# Shaping a minibinder for a Hibiscus protein

A tyrosine at the end of a target helix gathers hydrogen bonds and packing from both a helix and a loop of the starting minibinder. It belongs to a reverse transcriptase zinc-binding domain-containing protein from Hibiscus syriacus. All structures and binding effects here are computational predictions, with no experimental measurements behind them.

Target: MVILDRLPTKDRLVRFGLAIDNVCGLCASSSESRDHLFVECCFAKEVWDIVLTSCGVCYTLTNWEDLFNWLIANLKDKSLRIRILRLAWTGMLYSVWEERNHRLFRRSSRSVDALVNSIKLVVRVKLSRYGKPRIDDVNRQLCLNWGLF

Starting binder: MTALEQLEKAILNGDPKKVLEIIINAIKSGEMRLAFELFADLIIAYMVANDDGGKADYSAYPQYKNVPEEMRDYEIFSDLFIKITESLVKAMLQ

Here is the predicted structure of the unmutated complex.
């Protein structure tokens, strides 16, 4: 079937239908699920590992539920680390969603570093006018890692 | 009135059910960039409202220093955070 639309019609490319409905659009190795898309997928996992490391968080990603419950339990925390991580959460979700779309519809891909930089930009835009972190070794390193100041 | 302005009004009125509705409607409409922006703004509003000794740049977010108790409450914010995240992830998997 020949389609004159310049954008790929993923539903009509039946020979590769698994890539949209059943296979992760980022790594193409297993079904998309909550755990796969954000924790098990090698691309998404690498993005998260860099984000967590940039926050100085020593957390080994094992599954979504543990990560999400850990984040929820820390929502009261007023530290700069958690302020950054709350906003980085939204940036991560958006960036993973957008990169899936880039690969599916534009047949192009962005690097892990490009997504991390996009996440850092979102956080920087929202926080640069918000907080005044106390200057200690931890907060200085966080500001350097995230471009805050 | 934009969705961002509707969100601000719902926060200032102390109406977390309306906050959730606004963001969920953006997700259901497929306006995913808007939904992520609304979610980020909700997070900022919670942080400003609960900054008891901070020297936040009030020129950026002064409206959120005095929000109703419902929009400062941890349990209510956690419920919104959970529901919005689950809706975003569900939309991504479709």
């Amino acid at each position: 079937m020949v389609i004159l639309d310049r954008l790929p019609t993923k539903d009509r490319l039946v020979r590769f239908g698994l890539a949209i409905d059943n296979v992760c659009g980022l790594c193409a190795s297993s079904s998309e699920s909550r755990d796969h898309l954000f924790v098990e997928c090698c691309f998404a996992k690498e993005v998260w590992d860099i984000v967590l490391t940039s926050c100085g968080v020593c957390y080994t990603l094992t599954n979504w539920e543990d990560l999400f419950n850990w984040l929820i339990a820390n929502l009261k925390d007023k530290s700069l680390r958690i302020r950054i991580l709350r906003l980085a959460w939204t940036g991560m979700l958006y960036s993973v969603w957008e990169e899936r779309n880039h690969r599916l519809f534009r047949r192009s891909s962005r690097s892990v570093d490009a997504l991390v930089n996009s996440i850092k930009l979102v956080v920087r835009v929202k926080l640069s006018r918000y907080g005044k972190p106390r200057i200690d070794d931890v907060n200085r390193q966080l500001c350097l890692n995230w471009g805050l100041f | 009135m934009t969705a961002l302005e509707q969100l601000e009004k719902a926060i200032l009125n102390g109406d977390p059910k309306k906050v959730l509705e606004i963001i969920i409607n953006a997700i259901k409409s497929g306006e995913m960039r808007l939904a992520f922006e609304l979610f980020a703004d909700l997070i900022i509003a919670y942080m400003v409202a609960n900054d008891d000794g901070g020297k936040a740049d009030y020129s950026a977010y002064p409206q959120y220093k005095n929000v109703p108790e419902e929009m400062r409450d941890y349990e209510i914010f956690s419920d919104l955070f959970i529901k919005i995240t689950e809706s975003l992830v569900k939309a991504m998997l479709q």

Each step makes substitutions in the incumbent, the best design so far.

## Step 1

Q: What follows from p.Asp57Met + p.Met92Ile, in the binder's long loop and helix 4?

A: The variant comes out far behind in the prediction, with no reliable binding pose. Binder Asp57 had a backbone hydrogen bond with target Tyr130, while Met92 lay against target Phe38, Leu93 and Trp97. Branched isoleucine may fit that patch less well than flexible methionine, but either substitution could be responsible.

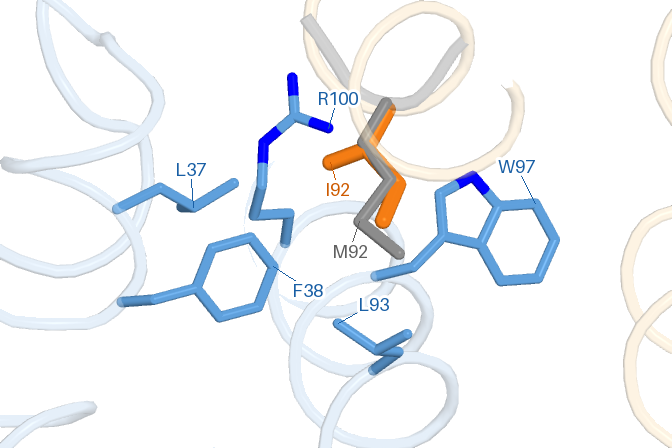
Binder p.Met92Ile is overlaid on the earlier pose, with the old side chain gray, the new one orange, and target residues including Phe38, Leu93 and Trp97 blue. The close-ups each come from a single predicted structure, whose polar contacts are dashed; the text goes by what most predictions agree on, which may be fewer bonds.

## Step 2

Q: How does the loop pair p.Asp51Asn + p.Asp57Tyr fare?

A: It is far inferior by the score and cannot be placed confidently. Binder Asp51 formed a salt bridge with target Arg83, which neutral asparagine cannot reproduce. Replacing Asp57 may also contribute.

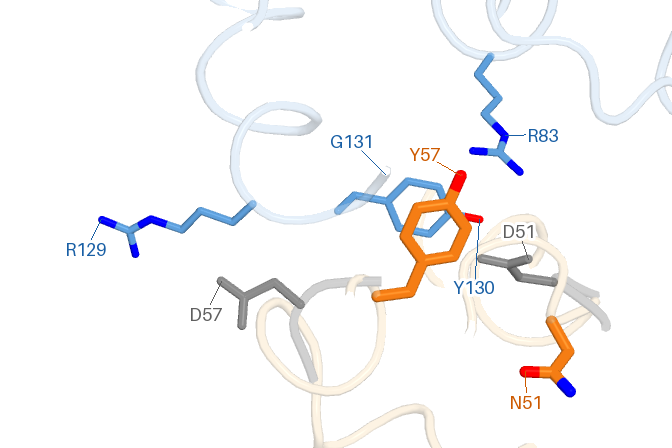
Binder p.Asp51Asn + p.Asp57Tyr is overlaid on the earlier pose near target Arg83 and Tyr130.

## Step 3

Q: What about p.Phe36Gly + p.Asp57Trp, in helix 3 and the loop?

A: The pair is predicted to be strongly deleterious, leaving the pose uncertain. Glycine removes the ring that met target Leu93 and Tyr94, and tends to destabilize helices. Every variant so far also replaces binder Asp57, whose side chain may help shape the loop, though none isolates it.

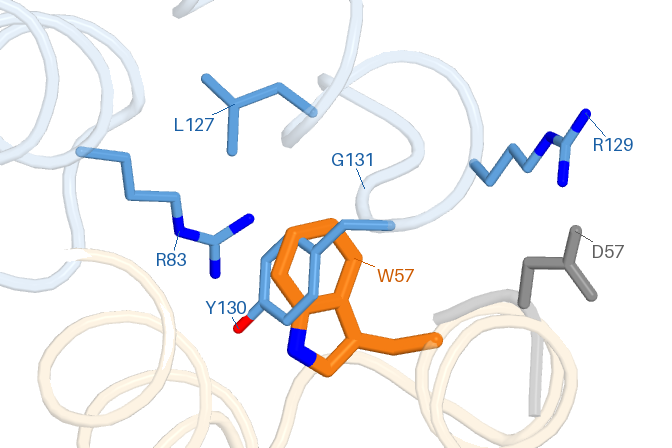
Binder p.Asp57Trp is overlaid on the earlier pose near target Arg129 and Tyr130.

## Step 4

Q: How does p.Ile43Tyr + p.Lys55Tyr, in helix 3 and the loop, compare?

A: It comes out behind in the prediction. Binder Tyr43 keeps isoleucine's contacts with target Arg86 and Leu87, adding Arg83 and a hydrogen bond to Arg86. Binder Lys55 only grazed target Lys132, whereas Tyr55 meets Lys78, Ser79, Arg83 and Pro133. These added contacts do not explain the setback.

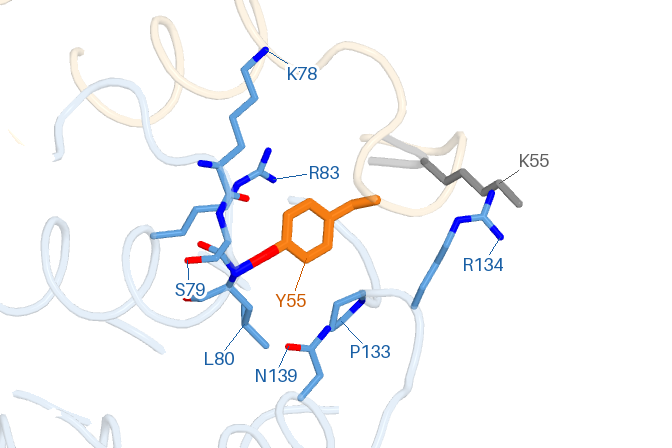
Binder p.Lys55Tyr appears near target Lys78, Arg83 and Pro133, with the old binder superimposed.

## Step 5

Q: What does p.Tyr46Arg + p.Val89Thr do in helices 3 and 4?

A: By the score it is far inferior, and no dependable pose emerges. Binder Val89 nestled against target Arg34, Phe38 and Trp64, where threonine might bury an unpaired hydroxyl. Binder Tyr46 only brushed target Leu75 and Lys76, but arginine could repel that lysine.

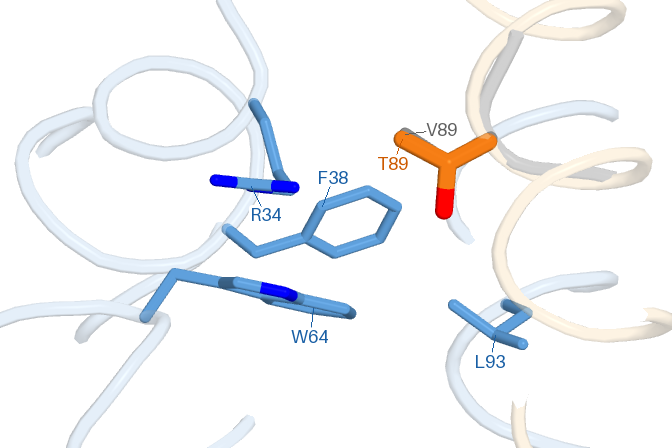
Binder p.Val89Thr is overlaid on the earlier pose near target Arg34, Phe38 and Trp64.

## Step 6

Q: What follows from the loop pair p.Lys55Glu + p.Ala56Phe?

A: It comes out ahead in the prediction and becomes the incumbent. Binder Ala56 touched only target Tyr130; Phe56 also reaches Leu80, Arg83 and Gly131 through Pro133. Unlike the loosely engaged lysine, binder Glu55 hydrogen-bonds to target Asn139 and, backbone to backbone, Arg134. A ring filling spare room and an acid suiting basic surroundings could both help.

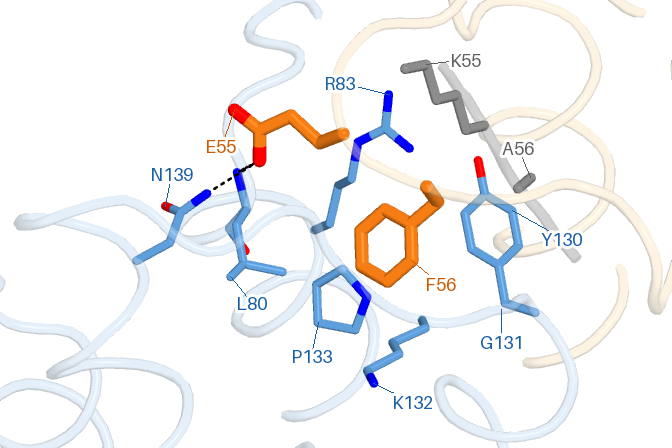
Binder p.Lys55Glu + p.Ala56Phe appears near target Leu80, Tyr130 and Asn139, with the old binder superimposed.

## Step 7

Q: How does p.Asp51Arg + p.Glu55Tyr fare in the same loop?

A: It is predicted to be strongly deleterious, with no trustworthy pose. Binder Asp51 paired with target Arg83, so reversing its charge plausibly causes repulsion. Tyrosine may also disturb the bond from binder Glu55 to target Asn139.

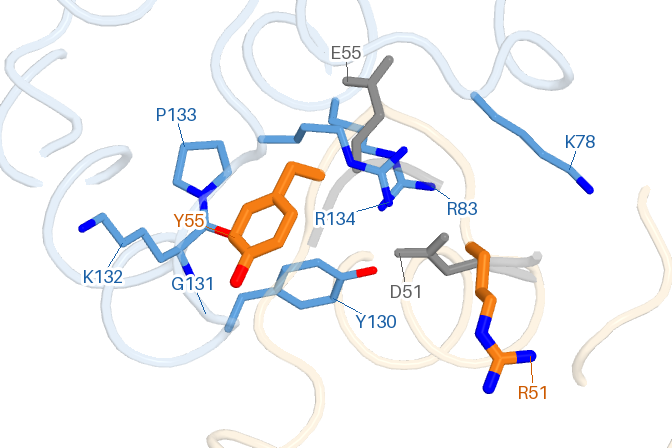
Binder p.Asp51Arg + p.Glu55Tyr is overlaid on the earlier pose near target Arg83 and Arg134.

## Step 8

Q: What about p.Tyr61Trp + p.Gln94Tyr, in the loop and at the binder's C-terminus?

A: The pair is predicted to be neutral, so the incumbent stays. Binder Trp61 gives up tyrosine's packing against target Arg129 and Tyr130, and Tyr94 only skims target Arg12, where glutamine rested. Those contacts appear dispensable.

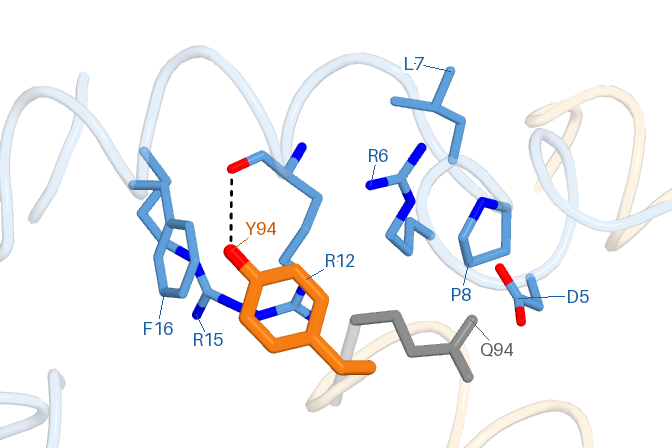
Binder p.Gln94Tyr is shown near target Arg12 and Arg15.

## Step 9

Q: How does p.Val48Trp + p.Thr85Trp, in helices 3 and 4, compare?

A: It comes out far behind in the prediction. Binder Trp48 touches target Tyr130 as valine did, but binder Met47 and Ala60 lose contacts with that tyrosine. Binder Trp85 adds packing against target Leu93 while forfeiting threonine's hydrogen bond to target Trp89. Either bulky ring may disturb a close fit.

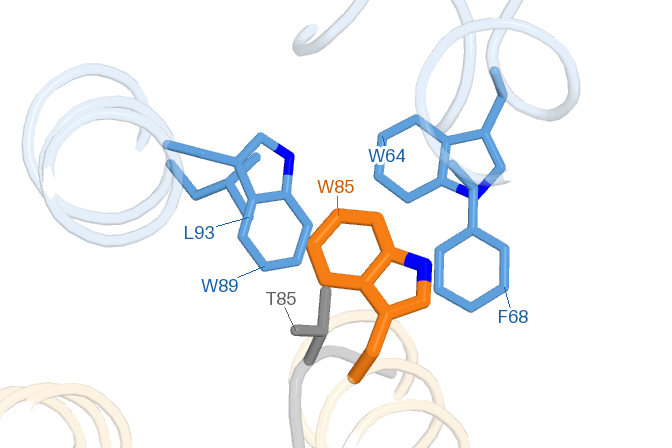
Binder p.Thr85Trp sits among target Trp64, Phe68, Trp89 and Leu93.

## Step 10

Q: What does p.Met32Phe + p.Phe39His do in helix 3?

A: The variant is inferior by the score. Binder positions 32 and 39 still meet target Trp97 and Thr90, respectively, so their contacts explain little. Elsewhere, binder Met47 loses its bond to target Tyr130 and Phe81 leaves target Leu71, suggesting a shifted fit.

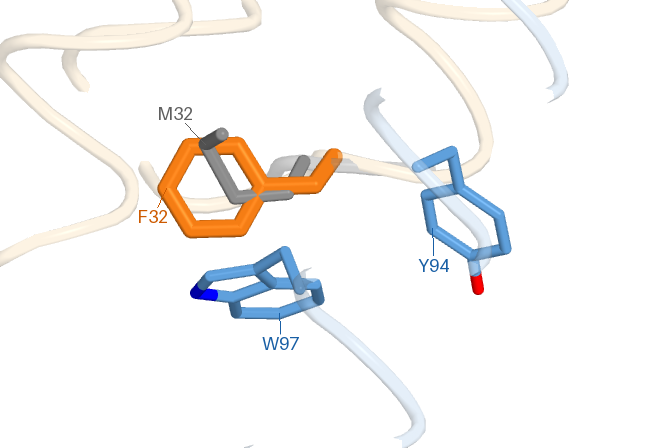
Binder p.Met32Phe is shown beside target Tyr94 and Trp97.

## Step 11

Q: What follows from p.Phe36Arg + p.Gly54Pro, in helix 3 and the loop?

A: A strongly deleterious effect is predicted, and the pose is unresolved. Arginine brings charge to where binder Phe36 covered target Thr90, Leu93 and Tyr94. Binder Gly54 bonded through its backbone to target Arg134, a geometry rigid proline may prevent.

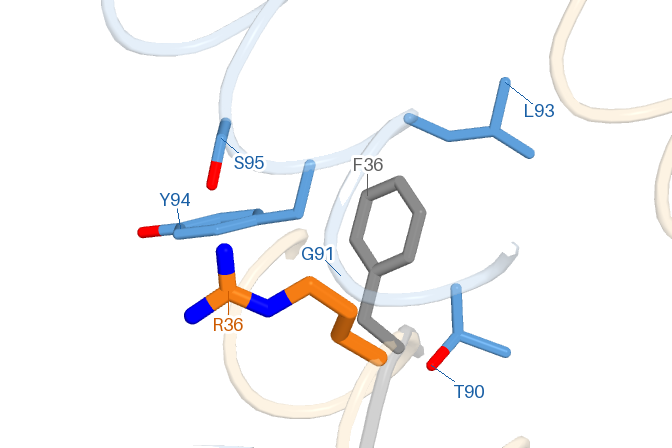
Binder p.Phe36Arg is overlaid on the earlier pose near target Thr90, Leu93 and Tyr94.

## Step 12

Q: How does p.Met47Asp + p.Tyr74Phe fare in helices 3 and 4?

A: It is superior by the score, and both substitutions are carried forward. Binder Met47 lay against target Arg83, Arg86 and Tyr130; Asp47 leaves the tyrosine but forms a salt bridge with Arg86. Binder Phe74 still rests on target Leu75 and Lys76, without the former hydrogen bond to the Ile72 backbone. Charge pairing is a plausible cause, though it is not tested alone.

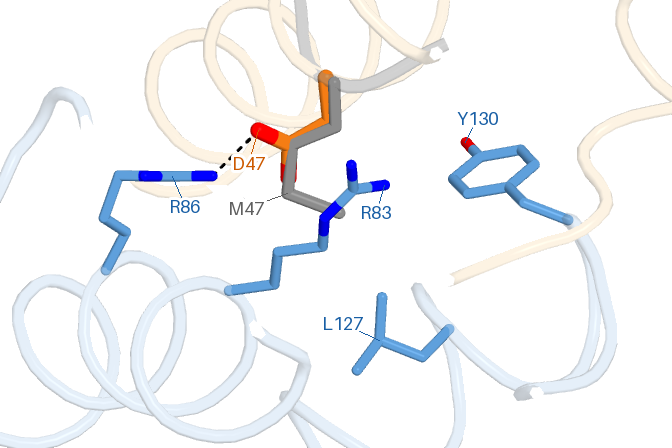
Binder p.Met47Asp is shown near target Arg83, Arg86 and Tyr130.

## Step 13

Q: What about p.Phe39Met + p.Asp41Ser in helix 3?

A: It comes out about level in the prediction and is not kept. Binder Met39 preserves packing against target Thr90, while Ser41 trades a salt bridge with target Lys126 for a hydrogen bond. Each replacement may do enough of the old job.

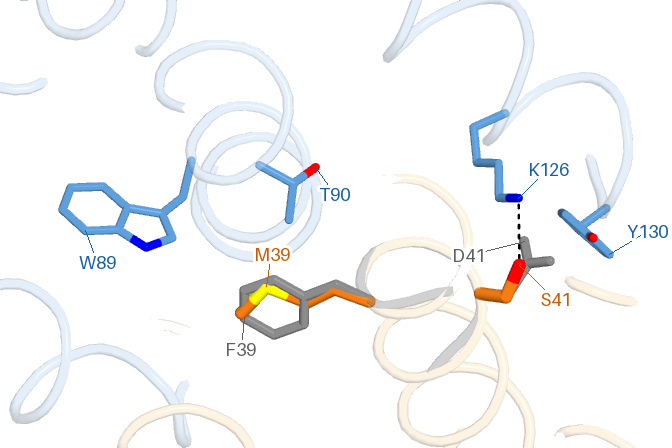
Binder p.Phe39Met + p.Asp41Ser appears with target Thr90 and Lys126.

## Step 14

Q: How does p.Tyr58Trp + p.Leu93Met, in the binder's loop and helix 4, compare?

A: It is comparable by the score, leaving the incumbent in place. Binder Trp58 stays against target Tyr130, exchanging a hydrogen bond to Arg83 for packing against Leu127. Binder Met93 retains leucine's contacts with target Ser33 and Arg34 and adds Glu32. Gains and losses may cancel.

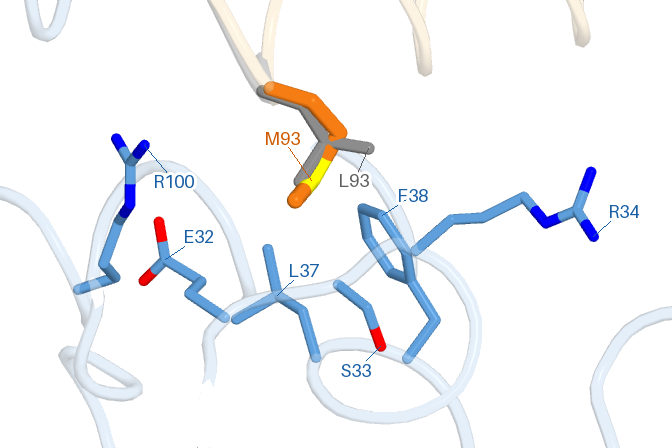
Binder p.Leu93Met is shown beside target Glu32, Ser33 and Arg34.

## Step 15

Q: What does p.Glu31Lys + p.Glu55Tyr do in separate binder loops?

A: The predicted effect is neutral, and neither is adopted. Binder position 31 loses its salt bridge with target Arg6. Binder Tyr55 loses the salt bridge with target Arg134 but keeps their backbone bond and packs against Leu80 and Asn139. This tolerance points toward p.Asp51Arg as the problem in step 7, although the incumbent has since changed.

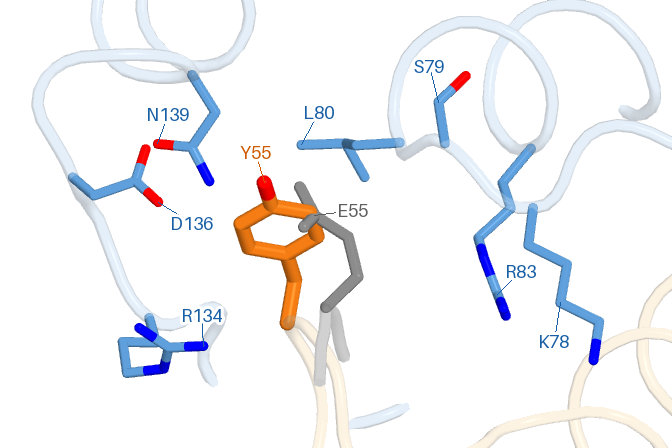
Binder p.Glu55Tyr appears with target Leu80, Arg134 and Asn139.

## Step 16

Q: How does p.Lys28Glu + p.Arg33Tyr fare in helices 2 and 3?

A: It roughly ties in the prediction, so the incumbent stays. Binder position 28 has no lasting target contact either way. Binder Tyr33 still leans on target Tyr94 but loses arginine's hydrogen bond to it and salt bridge with Glu98. Rearranged loop contacts around target Arg134 may compensate.

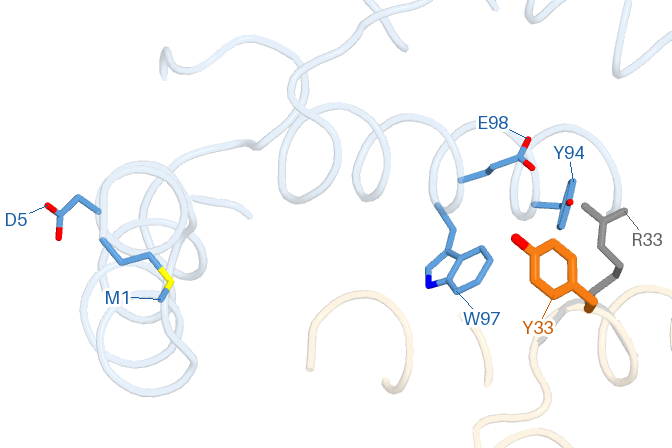
Binder p.Arg33Tyr is shown near target Tyr94, Trp97 and Glu98.

## What the predictions favor

The best design comes from step 12 and carries p.Met47Asp + p.Lys55Glu + p.Ala56Phe + p.Tyr74Phe. It comes out far ahead of the start in the prediction, with a confidently modelled interface.

Final binder: MTALEQLEKAILNGDPKKVLEIIINAIKSGEMRLAFELFADLIIAYDVANDDGGEFDYSAYPQYKNVPEEMRDFEIFSDLFIKITESLVKAMLQ

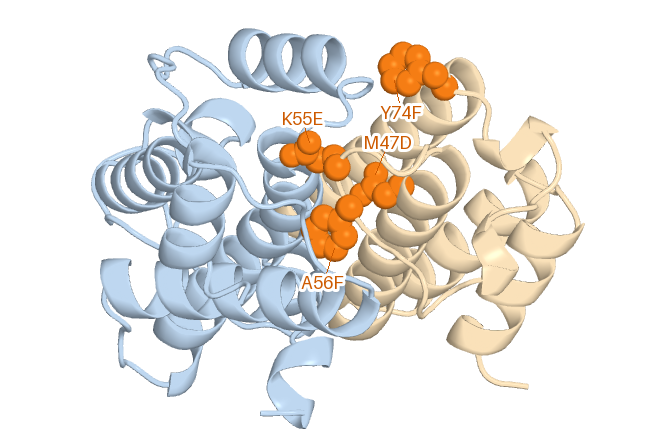
The final complex shows the target in pale blue and the binder in pale orange, with side chains that differ from the start as orange spheres.

Because substitutions come in pairs, preferences at single positions are inferences. The predictions favor acids at binder positions 47 and 51, facing target Arg86 and Arg83, and an aromatic ring at 56, against target Leu80 and Pro133. They also favor keeping binder Asp57 and flexible Gly54 in the loop.

Along the helices, they favor hydrophobic Phe36, Val89 and Met92 against the target's aromatic surface, with compact Thr85 hydrogen-bonding to target Trp89. Binder position 74 does without a hydroxyl, and 55 accepts glutamate or, in some settings, tyrosine. The changes to avoid in the binder appear to be positive charge at 46 or 51, glycine or arginine at 36, proline at 54, and extra bulk at 43, 48, 57 or 85.